User: The target is a gamma-glutamylcyclotransferase family protein from Aquipuribacter.

Target sequence: MTGTLLVPVAGRRTPLLLAVYGTLRRGCRNAGVLAGCRHLGDGEVAGTLHEVSVPREQLGYGYPLLVLDDAPGPAGAGGRVRVEVYGVDDPATLLALDELEDYDPDDPSGSEYVRVVVPLLSGWPGAPEQVQVYVHAGEPSRRGPVLPGGDWYLHAGERA

Starting minibinder: DDLKRIIQLIKILLRIMREYREEGDPEYIKLFAEYRNKLRKAMKDSGFSDEEIEEVLKFEGLN

Backbone model:
Amino acid sequence: MTGTLLVPVAGRRTPLLLAVYGTLRRGCRNAGVLAGCRHLGDGEVAGTLHEVSVPREQLGYGYPLLVLDDAPGPAGAGGRVRVEVYGVDDPATLLALDELEDYDPDDPSGSEYVRVVVPLLSGWPGAPEQVQVYVHAGEPSRRGPVLPGGDWYLHAGERA
Amino acid sequence: DDLKRIIQLIKILLRIMREYREEGDPEYIKLFAEYRNKLRKAMKDSGFSDEEIEEVLKFEGLN
Repeated sequence: MTGTLLVPVAGRRTPLLLAVYGTLRRGCRNAGVLAGCRHLGDGEVAGTLHEVSVPREQLGYGYPLLVLDDAPGPAGAGGRVRVEVYGVDDPATLLALDELEDYDPDDPSGSEYVRVVVPLLSGWPGAPEQVQVYVHAGEPSRRGPVLPGGDWYLHAGERA
Repeated sequence: DDLKRIIQLIKILLRIMREYREEGDPEYIKLFAEYRNKLRKAMKDSGFSDEEIEEVLKFEGLN
């Protein structure tokens, strides 16, 4: 049944540590969503980048999808993906991110893209051990060609 | 698609009310108004009349 617990201290928000690998990265078309956030450093996450299967000519732009491995393994098991890590502590920014990614935290199983906690690899001195990242969880047919090298900058072109 | 976007924005507004509502908070008021305007725009772009837009807002408790 119900028991009385210690009253929580008045709410402070711990920053969400967001790793971004695509259009949210510096110089890319959605970087403005993170303009009020502090860039903490760079690193990698385990996974594979795909370009979305809809051709750039049809959309007018390209963007990557991140697919995670079932388990992180040695180098080459699904690869490494280059990320930039930001601290997000503003509700408006978090909502804009979830809106952009079409992620509904109240219905993760129904969301094509979900925000998940993963290990941060190859970080900087003092880097967090874990970060959050948006991953593709929907239909595999949306996953177009693998983007070799795991770094969106190698593939973005002028209209990142 | 247009309907998916409208539904997305309704869901976001309901999340704002549930998670961030604070009486008299200018940040909450601004955040809610911003997304309500996005919803109005999405509905107008989809061909809804001003009257139909207000009816949907009233039905969803977003007016």

All structures and binding effects here are computed rather than measured, and may be mistaken.

In the first step, the binder's Arg18 forms a salt bridge with target Asp106, and its Leu31 rests against target Ala92 and Leu95. Would you expect R18S/L31F to help the binder engage the target?

Advisor: No, it should hinder engagement severely, and no reliable binding mode emerges. Serine cannot replace the salt bridge, and phenylalanine may crowd the target's helix, but their effects cannot be separated. The starting design remains the incumbent, the best so far.

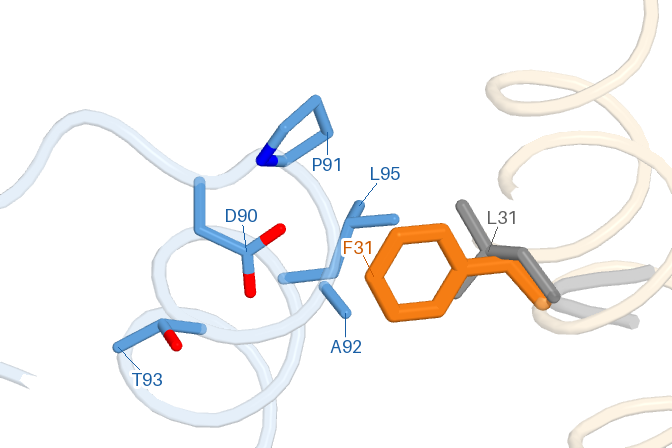
L31F overlaid on the earlier pose near target Pro91, Ala92 and Leu95, with the old side chain gray, the new one orange and target residues blue. Dashes in these pictures mark polar contacts in a single prediction; some don't hold up in repeat predictions, and the text doesn't count them.

User: Binder Lys4, Arg5 and Lys11 pair with target Asp102, Glu99 and Asp104, respectively. Categorise K4R/R5H/K11R: affinity-enhancing, affinity-reducing, or affinity-neutral.

Advisor: Strongly affinity-reducing, by prediction, with no dependable placement. Both lysine replacements keep their charge, so suspicion falls on histidine, which is shorter than arginine and mostly neutral, a poor partner for target Glu99.

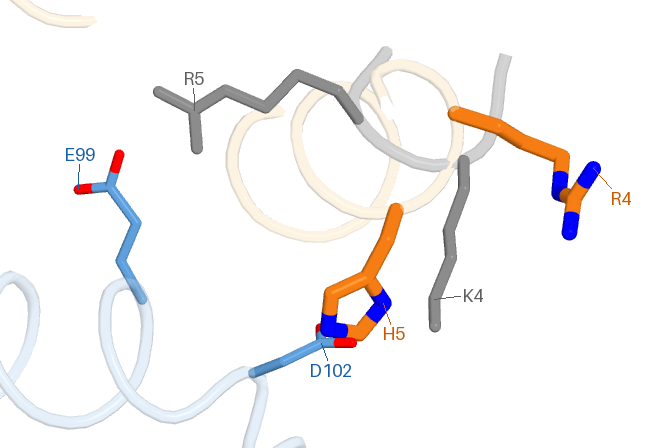
K4R and R5H overlaid on the earlier pose beside target Glu99 and Asp102.

User: Binder Lys11 pairs with target Asp104, and Ile16 touches target Leu95. Can you tell me whether K11R/I16V damages the interface?

Advisor: No, it likely benefits binding, and becomes the incumbent. Arg11 pairs with target Asp107 instead, while Val16 still touches Leu95. Elsewhere, binder Glu23 gains a salt bridge to target Arg13, and binder Glu27 and Tyr28 meet target Pro91 as Tyr20 leaves it. A small shift in seating may explain the gain, though neither mutation can take sole credit.

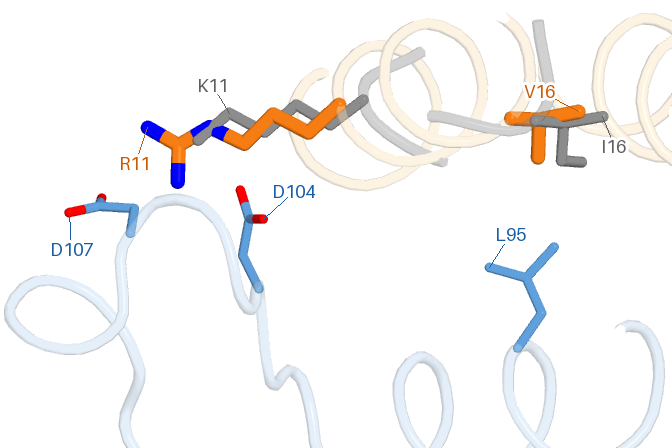
K11R and I16V with target Leu95, Asp104 and Asp107.

User: Binder Glu27, Tyr28 and Leu31 all touch target Pro91. Glu27 also sits near target Asp90, and Leu31 meets Ala92 and Leu95. Should E27W/Y28Q/L31M help engagement?

Advisor: No, it should hinder it greatly, leaving the docking uncertain. Adding a bulky ring, removing another and substituting flexible methionine probably spoils the fit around target Pro91.

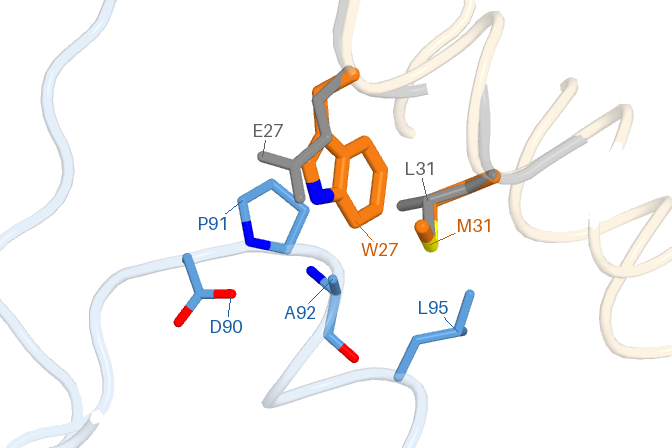
E27W and L31M overlaid on the earlier pose near target Asp90, Pro91, Ala92 and Leu95.

User: Binder Lys4 now only grazes target Asp102, Ile7 has no lasting contact, and Glu27 lies against target Pro91 near Asp90. How would you categorise K4R/I7R/E27V?

Advisor: Affinity-enhancing in the prediction, making this the new incumbent. Arg4 forms a salt bridge with target Asp102, Arg7 finds no regular partner, and Val27 keeps the Pro91 contact without placing a negative charge beside Asp90. Better pairing and less repulsion could both contribute. K4R and K11R are now both carried forward, which further implicates R5H in the second step.

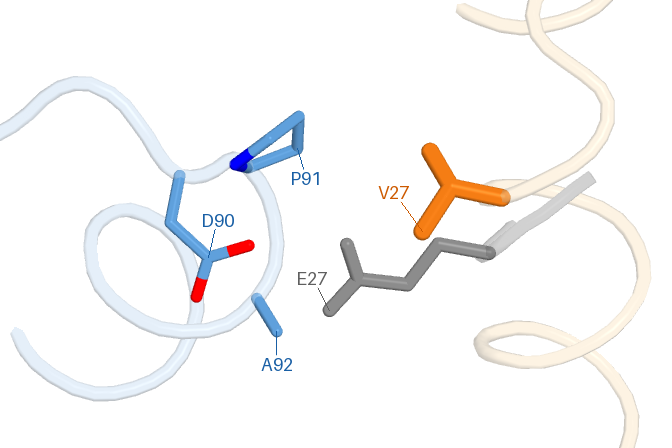
E27V beside target Asp90, Pro91 and Ala92.

User: Binder Arg5 pairs with target Glu99. Arg15 lies against target Leu95 and Pro105 and pairs with Asp98, though close to the positive Arg115. Does R5H/R15W damage the interface?

Advisor: Yes, binding likely suffers badly, and the model cannot settle on an arrangement. Any relief of repulsion from target Arg115 is apparently outweighed by giving up the charges that face Asp98 and Glu99.

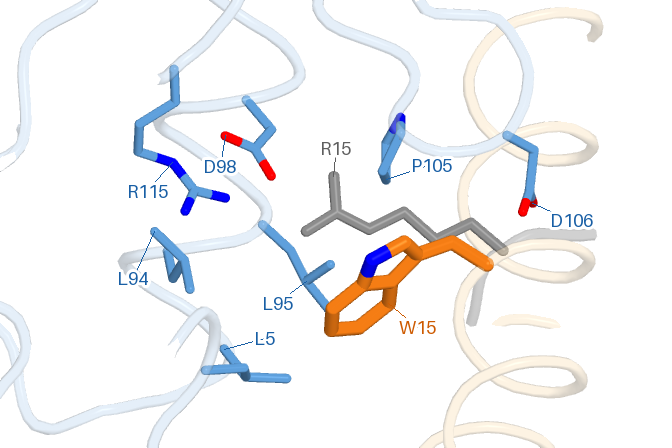
R15W among target Leu95, Asp98, Pro105 and Arg115.

User: In the incumbent, Arg11 only brushes target Asp102 and Asp104, while Arg18 pairs with target Asp106. Would you expect R11Q/R18K to help?

Advisor: No, engagement should be much weaker. Yet Gln11 still brushes target Asp104, and Lys18 keeps the Asp106 salt bridge, so the contacts do not explain the size of the loss. Removing a positive charge near this acidic loop may matter even without a firm pairing.

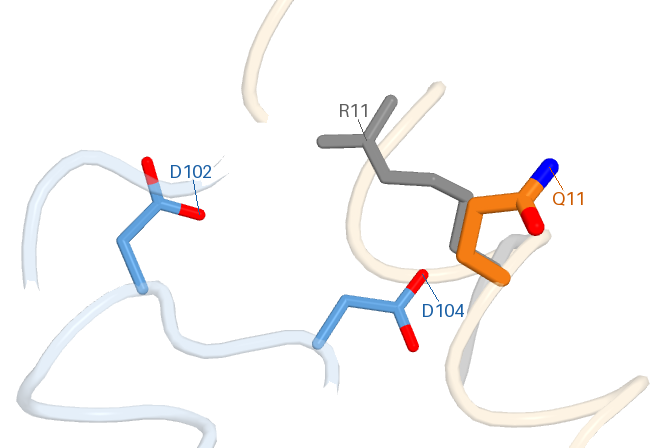
R11Q near target Asp102 and Asp104.

User: Binder Gln8 hydrogen-bonds to target Asp102 and the backbone of Glu99, while Lys38 pairs with Glu99. Which category fits Q8S/K38N?

Advisor: Predicted to be sharply affinity-reducing. Neither Ser8 nor Asn38 keeps a lasting target contact, and binder Val27 slips off target Pro91. Both replacements are polar, but probably too short to reach the old partners.

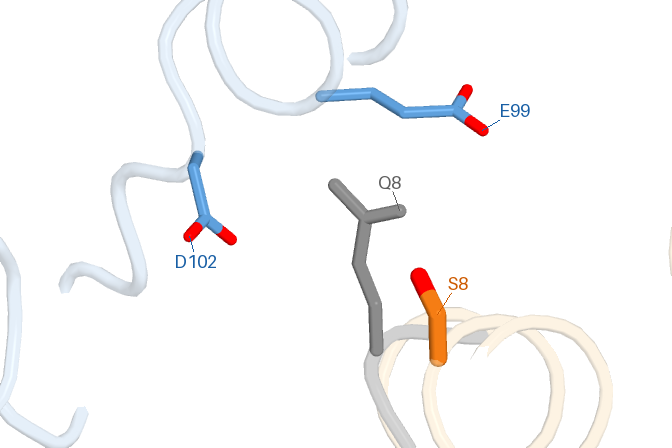
Q8S with target Glu99 and Asp102.

User: Binder Ile12 touches target Leu95 and Glu99, Asp25 in the binder's loop pairs with target Arg13, and Leu31 covers target Pro91, Ala92 and Leu95. Is I12P/D25V/L31N damaging?

Advisor: Yes, binding likely suffers heavily, with no trustworthy complex. Each mutation is a plausible cause: proline disrupts the first helix, valine cannot form a salt bridge, and asparagine puts a polar amide against a nonpolar patch.

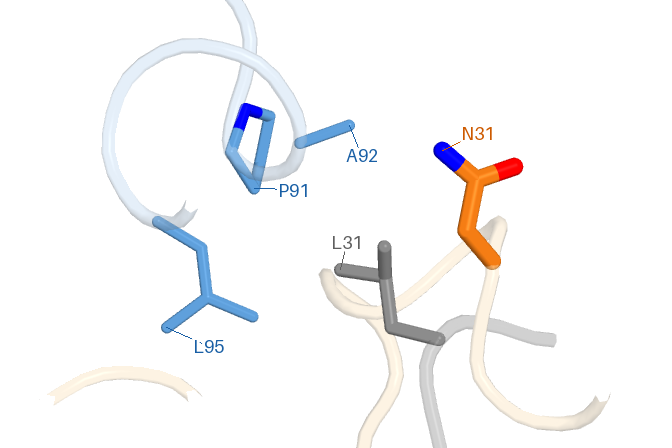
L31N overlaid on the earlier pose against target Pro91, Ala92 and Leu95.

User: Binder Arg4 pairs with target Asp102, Arg15 meets target Leu95, Asp98 and Pro105, and Leu31 sits on the Pro91 patch. Should R4K/R15Q/L31F aid engagement?

Advisor: No, it should be a major hindrance, and the binder's position becomes uncertain. Glutamine lacks the charge to complement target Asp98, lysine undoes a retained mutation, and phenylalanine again may be too bulky. The blame could be shared.

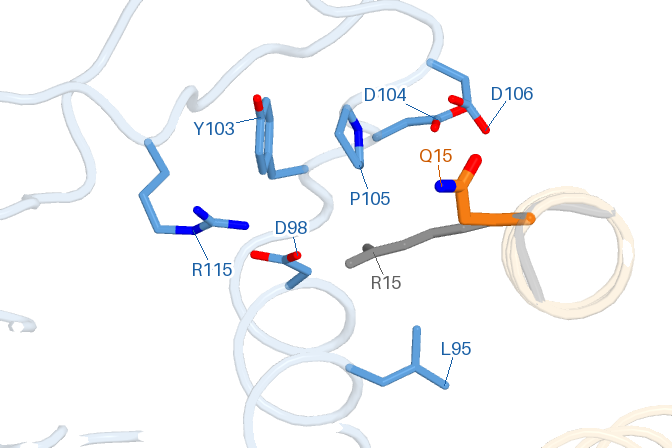
R15Q overlaid on the earlier pose near target Leu95, Asp98, Pro105 and Arg115.

User: Binder Val27 and Tyr28 both lean on target Pro91. How does V27F/Y28N rate for affinity?

Advisor: Strongly affinity-reducing in the model, which finds no convincing placement. As in the fourth step, a large ring at position 27 accompanies a smaller polar residue at 28. Moving the aromatic bulk along by one residue apparently cannot preserve the fit.

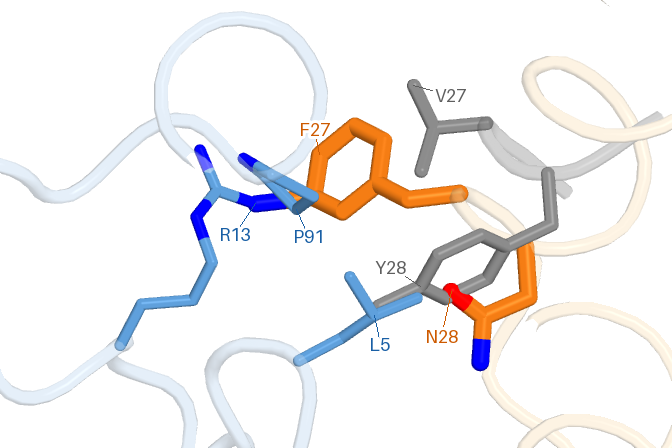
V27F and Y28N with target Leu5, Arg13 and Pro91.

User: Binder Leu9 grazes target Glu99, Glu23 pairs with target Arg13, and Leu31 contacts target Pro91, Ala92 and Leu95. Does L9S/E23L/L31I harm the interface?

Advisor: Yes, binding likely suffers greatly, and no clear docking remains. Leu23 cannot pair with target Arg13, and isoleucine changes the shape at position 31. Leu9 contributes little direct contact, but might support the binder's own fold.

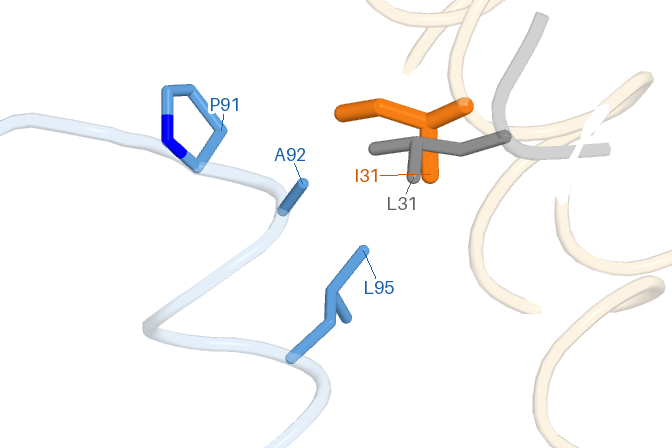
L31I beside target Pro91, Ala92 and Leu95.

User: Binder Gln8 hydrogen-bonds to target Glu99 and Asp102, Pro26 has no regular target partner, and Lys38 pairs with Glu99. Would Q8Y/P26S/K38T help?

Advisor: No, engagement should fall steeply, with the complex poorly defined. Tyrosine probably cannot reproduce glutamine's hydrogen bonds, and threonine removes a charge facing target Glu99. The role of P26S is unclear.

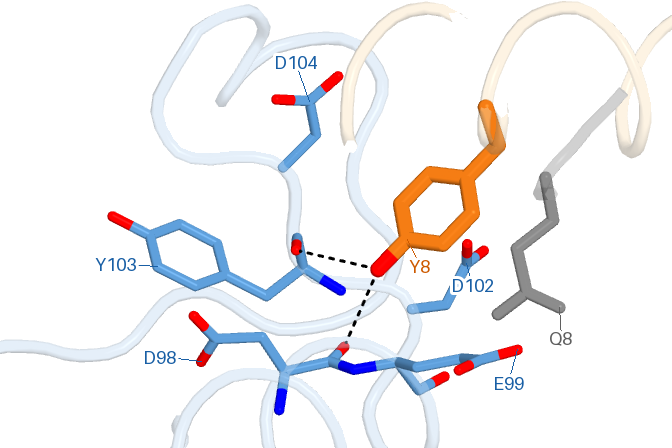
Q8Y among target Asp98, Glu99, Asp102, Tyr103 and Asp104.

User: Binder Ile12 touches target Leu95 and Glu99, Glu23 pairs with target Arg13, and Leu31 meets target Pro91, Ala92 and Leu95. Categorise I12L/E23N/L31I.

Advisor: Affinity-reducing, though the predicted loss is more moderate. Ile31 keeps the same partners, but Leu12 loses target Leu95, Asn23 loses Arg13, and Val27 leaves Pro91. Binder Arg15 and Glu19 reach target Leu5, the latter also through a hydrogen bond to its backbone, apparently without compensating. L31I alone thus seems unlikely to explain the collapse in the twelfth step.

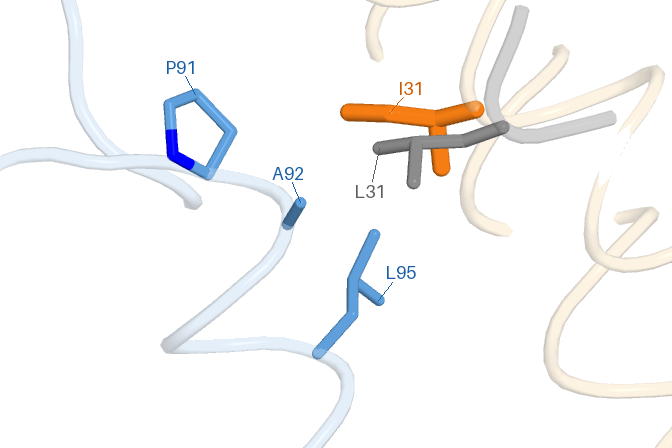
L31I against target Pro91, Ala92 and Leu95.

User: Binder Gln8 hydrogen-bonds to target Glu99 and Asp102, and Glu23 pairs with target Arg13. Can you tell me whether Q8F/E23D damages the interface?

Advisor: Yes, binding likely suffers considerably. Asp23 keeps the salt bridge, and binder Arg4 gains a hydrogen bond to the backbone of target Gly110. Phe8 lies against target Glu99, Asp102, Tyr103 and Asp104, but without glutamine's hydrogen bonds. Covering acidic groups with a nonpolar ring is the likelier problem: broader contact need not be better contact.

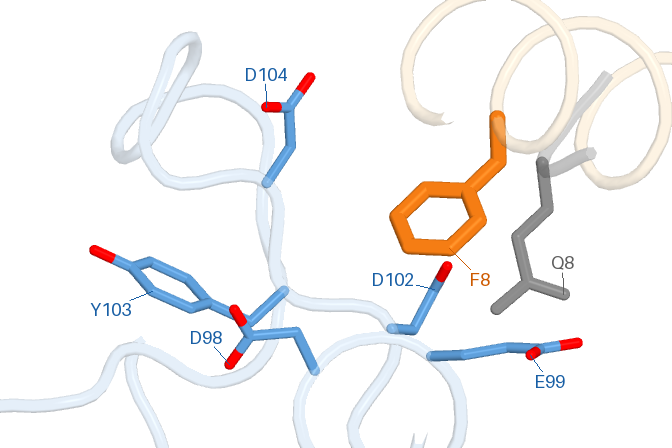
Q8F among target Asp98, Glu99, Asp102, Tyr103 and Asp104.

User: Binder Leu14 has no lasting target contact, Val16 touches target Leu95, and Val27 touches target Pro91. Would you expect L14Q/V16I/V27I to help?

Advisor: No, predicted engagement seems unaffected, so the incumbent stays. Gln14 has no regular partner either, and both isoleucines keep the valines' contacts. These sites appear to accept either branched side chain, hinting that I16V was not the main source of the third step's gain.

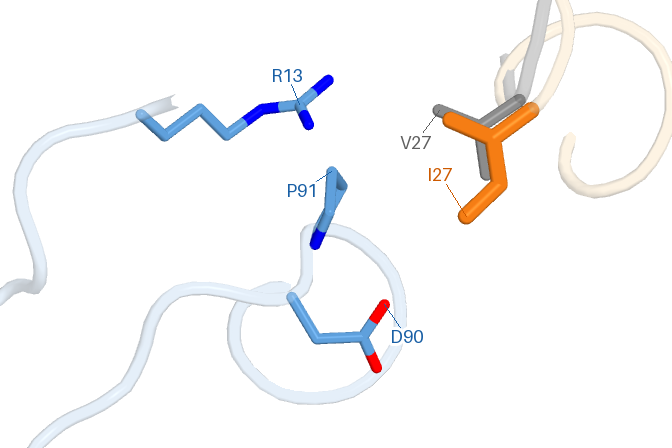
V27I near target Arg13, Asp90 and Pro91.

User: Binder Arg4 pairs with target Asp102, Ile12 touches target Leu95 and Glu99, and Glu23 pairs with target Arg13. Where does R4L/I12V/E23Q fall for affinity?

Advisor: It is expected to be strongly affinity-reducing. Leu4 loses target Asp102, Val12 only skims Leu95, and Gln23 trades its salt bridge for a hydrogen bond to the backbone of target Leu6. Binder Arg15 and Glu19 pick up contacts around target Thr4 and Leu5, while Val27 leaves Pro91. As in the fourteenth step, these additions seem poor substitutes for the lost charge pairing and packing.

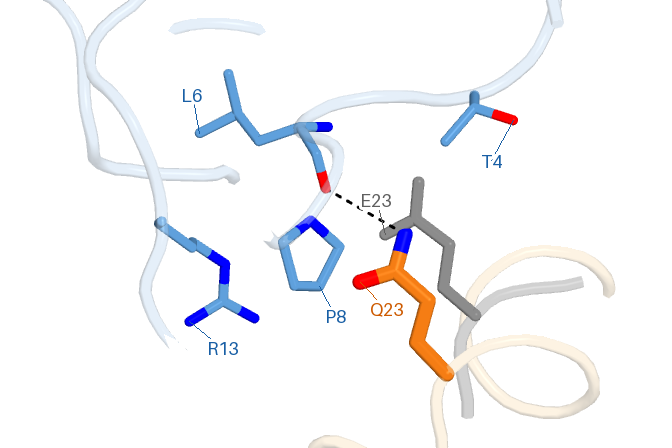
E23Q with target Thr4, Leu6, Pro8 and Arg13.

User: Binder Ile12 meets target Leu95 and Glu99, Arg15 meets target Leu95, Asp98 and Pro105, and Lys38 pairs with Glu99. Does I12V/R15Y/K38E damage the interface?

Advisor: Yes, binding likely suffers severely, and no credible arrangement is found. Valine offers less packing surface, tyrosine removes the charge facing target Asp98, and Glu38 would be expected to repel target Glu99.

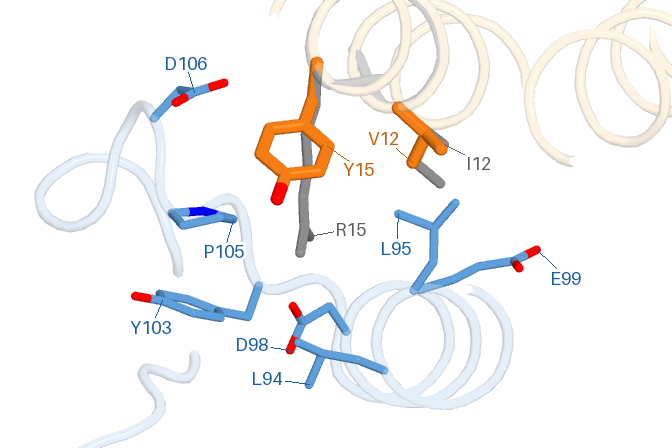
R15Y and I12V overlaid on the earlier pose near target Leu95, Asp98, Glu99 and Pro105.

User: Which design is best overall?

Advisor: The incumbent from the fifth step, carrying K4R/I7R/K11R/I16V/E27V. It is predicted to bind far better than the starting design, with a confidently modelled interface.

Final sequence: DDLRRIRQLIRILLRVMREYREEGDPVYIKLFAEYRNKLRKAMKDSGFSDEEIEEVLKFEGLN

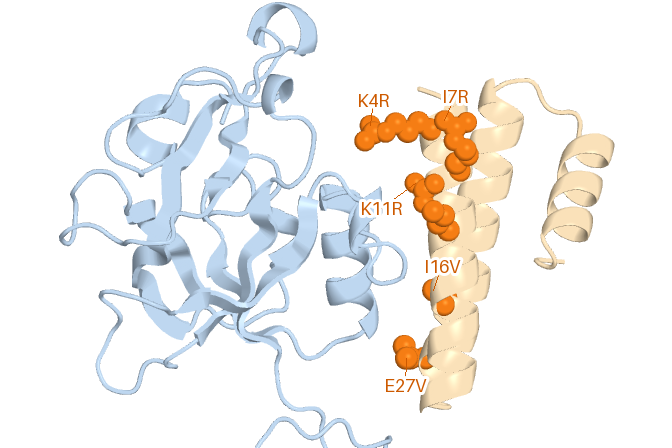
The whole final complex, with the target pale blue, the binder pale orange and side chains that differ from the start as orange spheres.

User: What does this target want from a binder?

Advisor: The predictions favor long, positive side chains along the target's acidic stretch: binder Arg4 for Asp102, Arg5 and Lys38 for Glu99, Arg15 for Asp98, and Arg18 for Asp106, with Arg11 nearby. Binder Gln8 supplies hydrogen bonds to Asp102 and the Glu99 backbone, and Tyr35 both touches Leu95 and hydrogen-bonds to Glu99. Target Arg13 calls for the opposite charge, supplied by binder Glu23 and Asp25.

On the nonpolar patch of target Pro91, Ala92 and Leu95, they favor binder Ile12, Tyr28 and Leu31, with valine or isoleucine at positions 16 and 27.

They disfavor removing or reversing the paired charges, shortening Gln8 or making it aromatic, placing large rings at 15, 27 or 31, and putting proline inside the first helix. An acid at 27, beside target Asp90, also seems best avoided. Since every step combines mutations, each single-position preference remains an inference.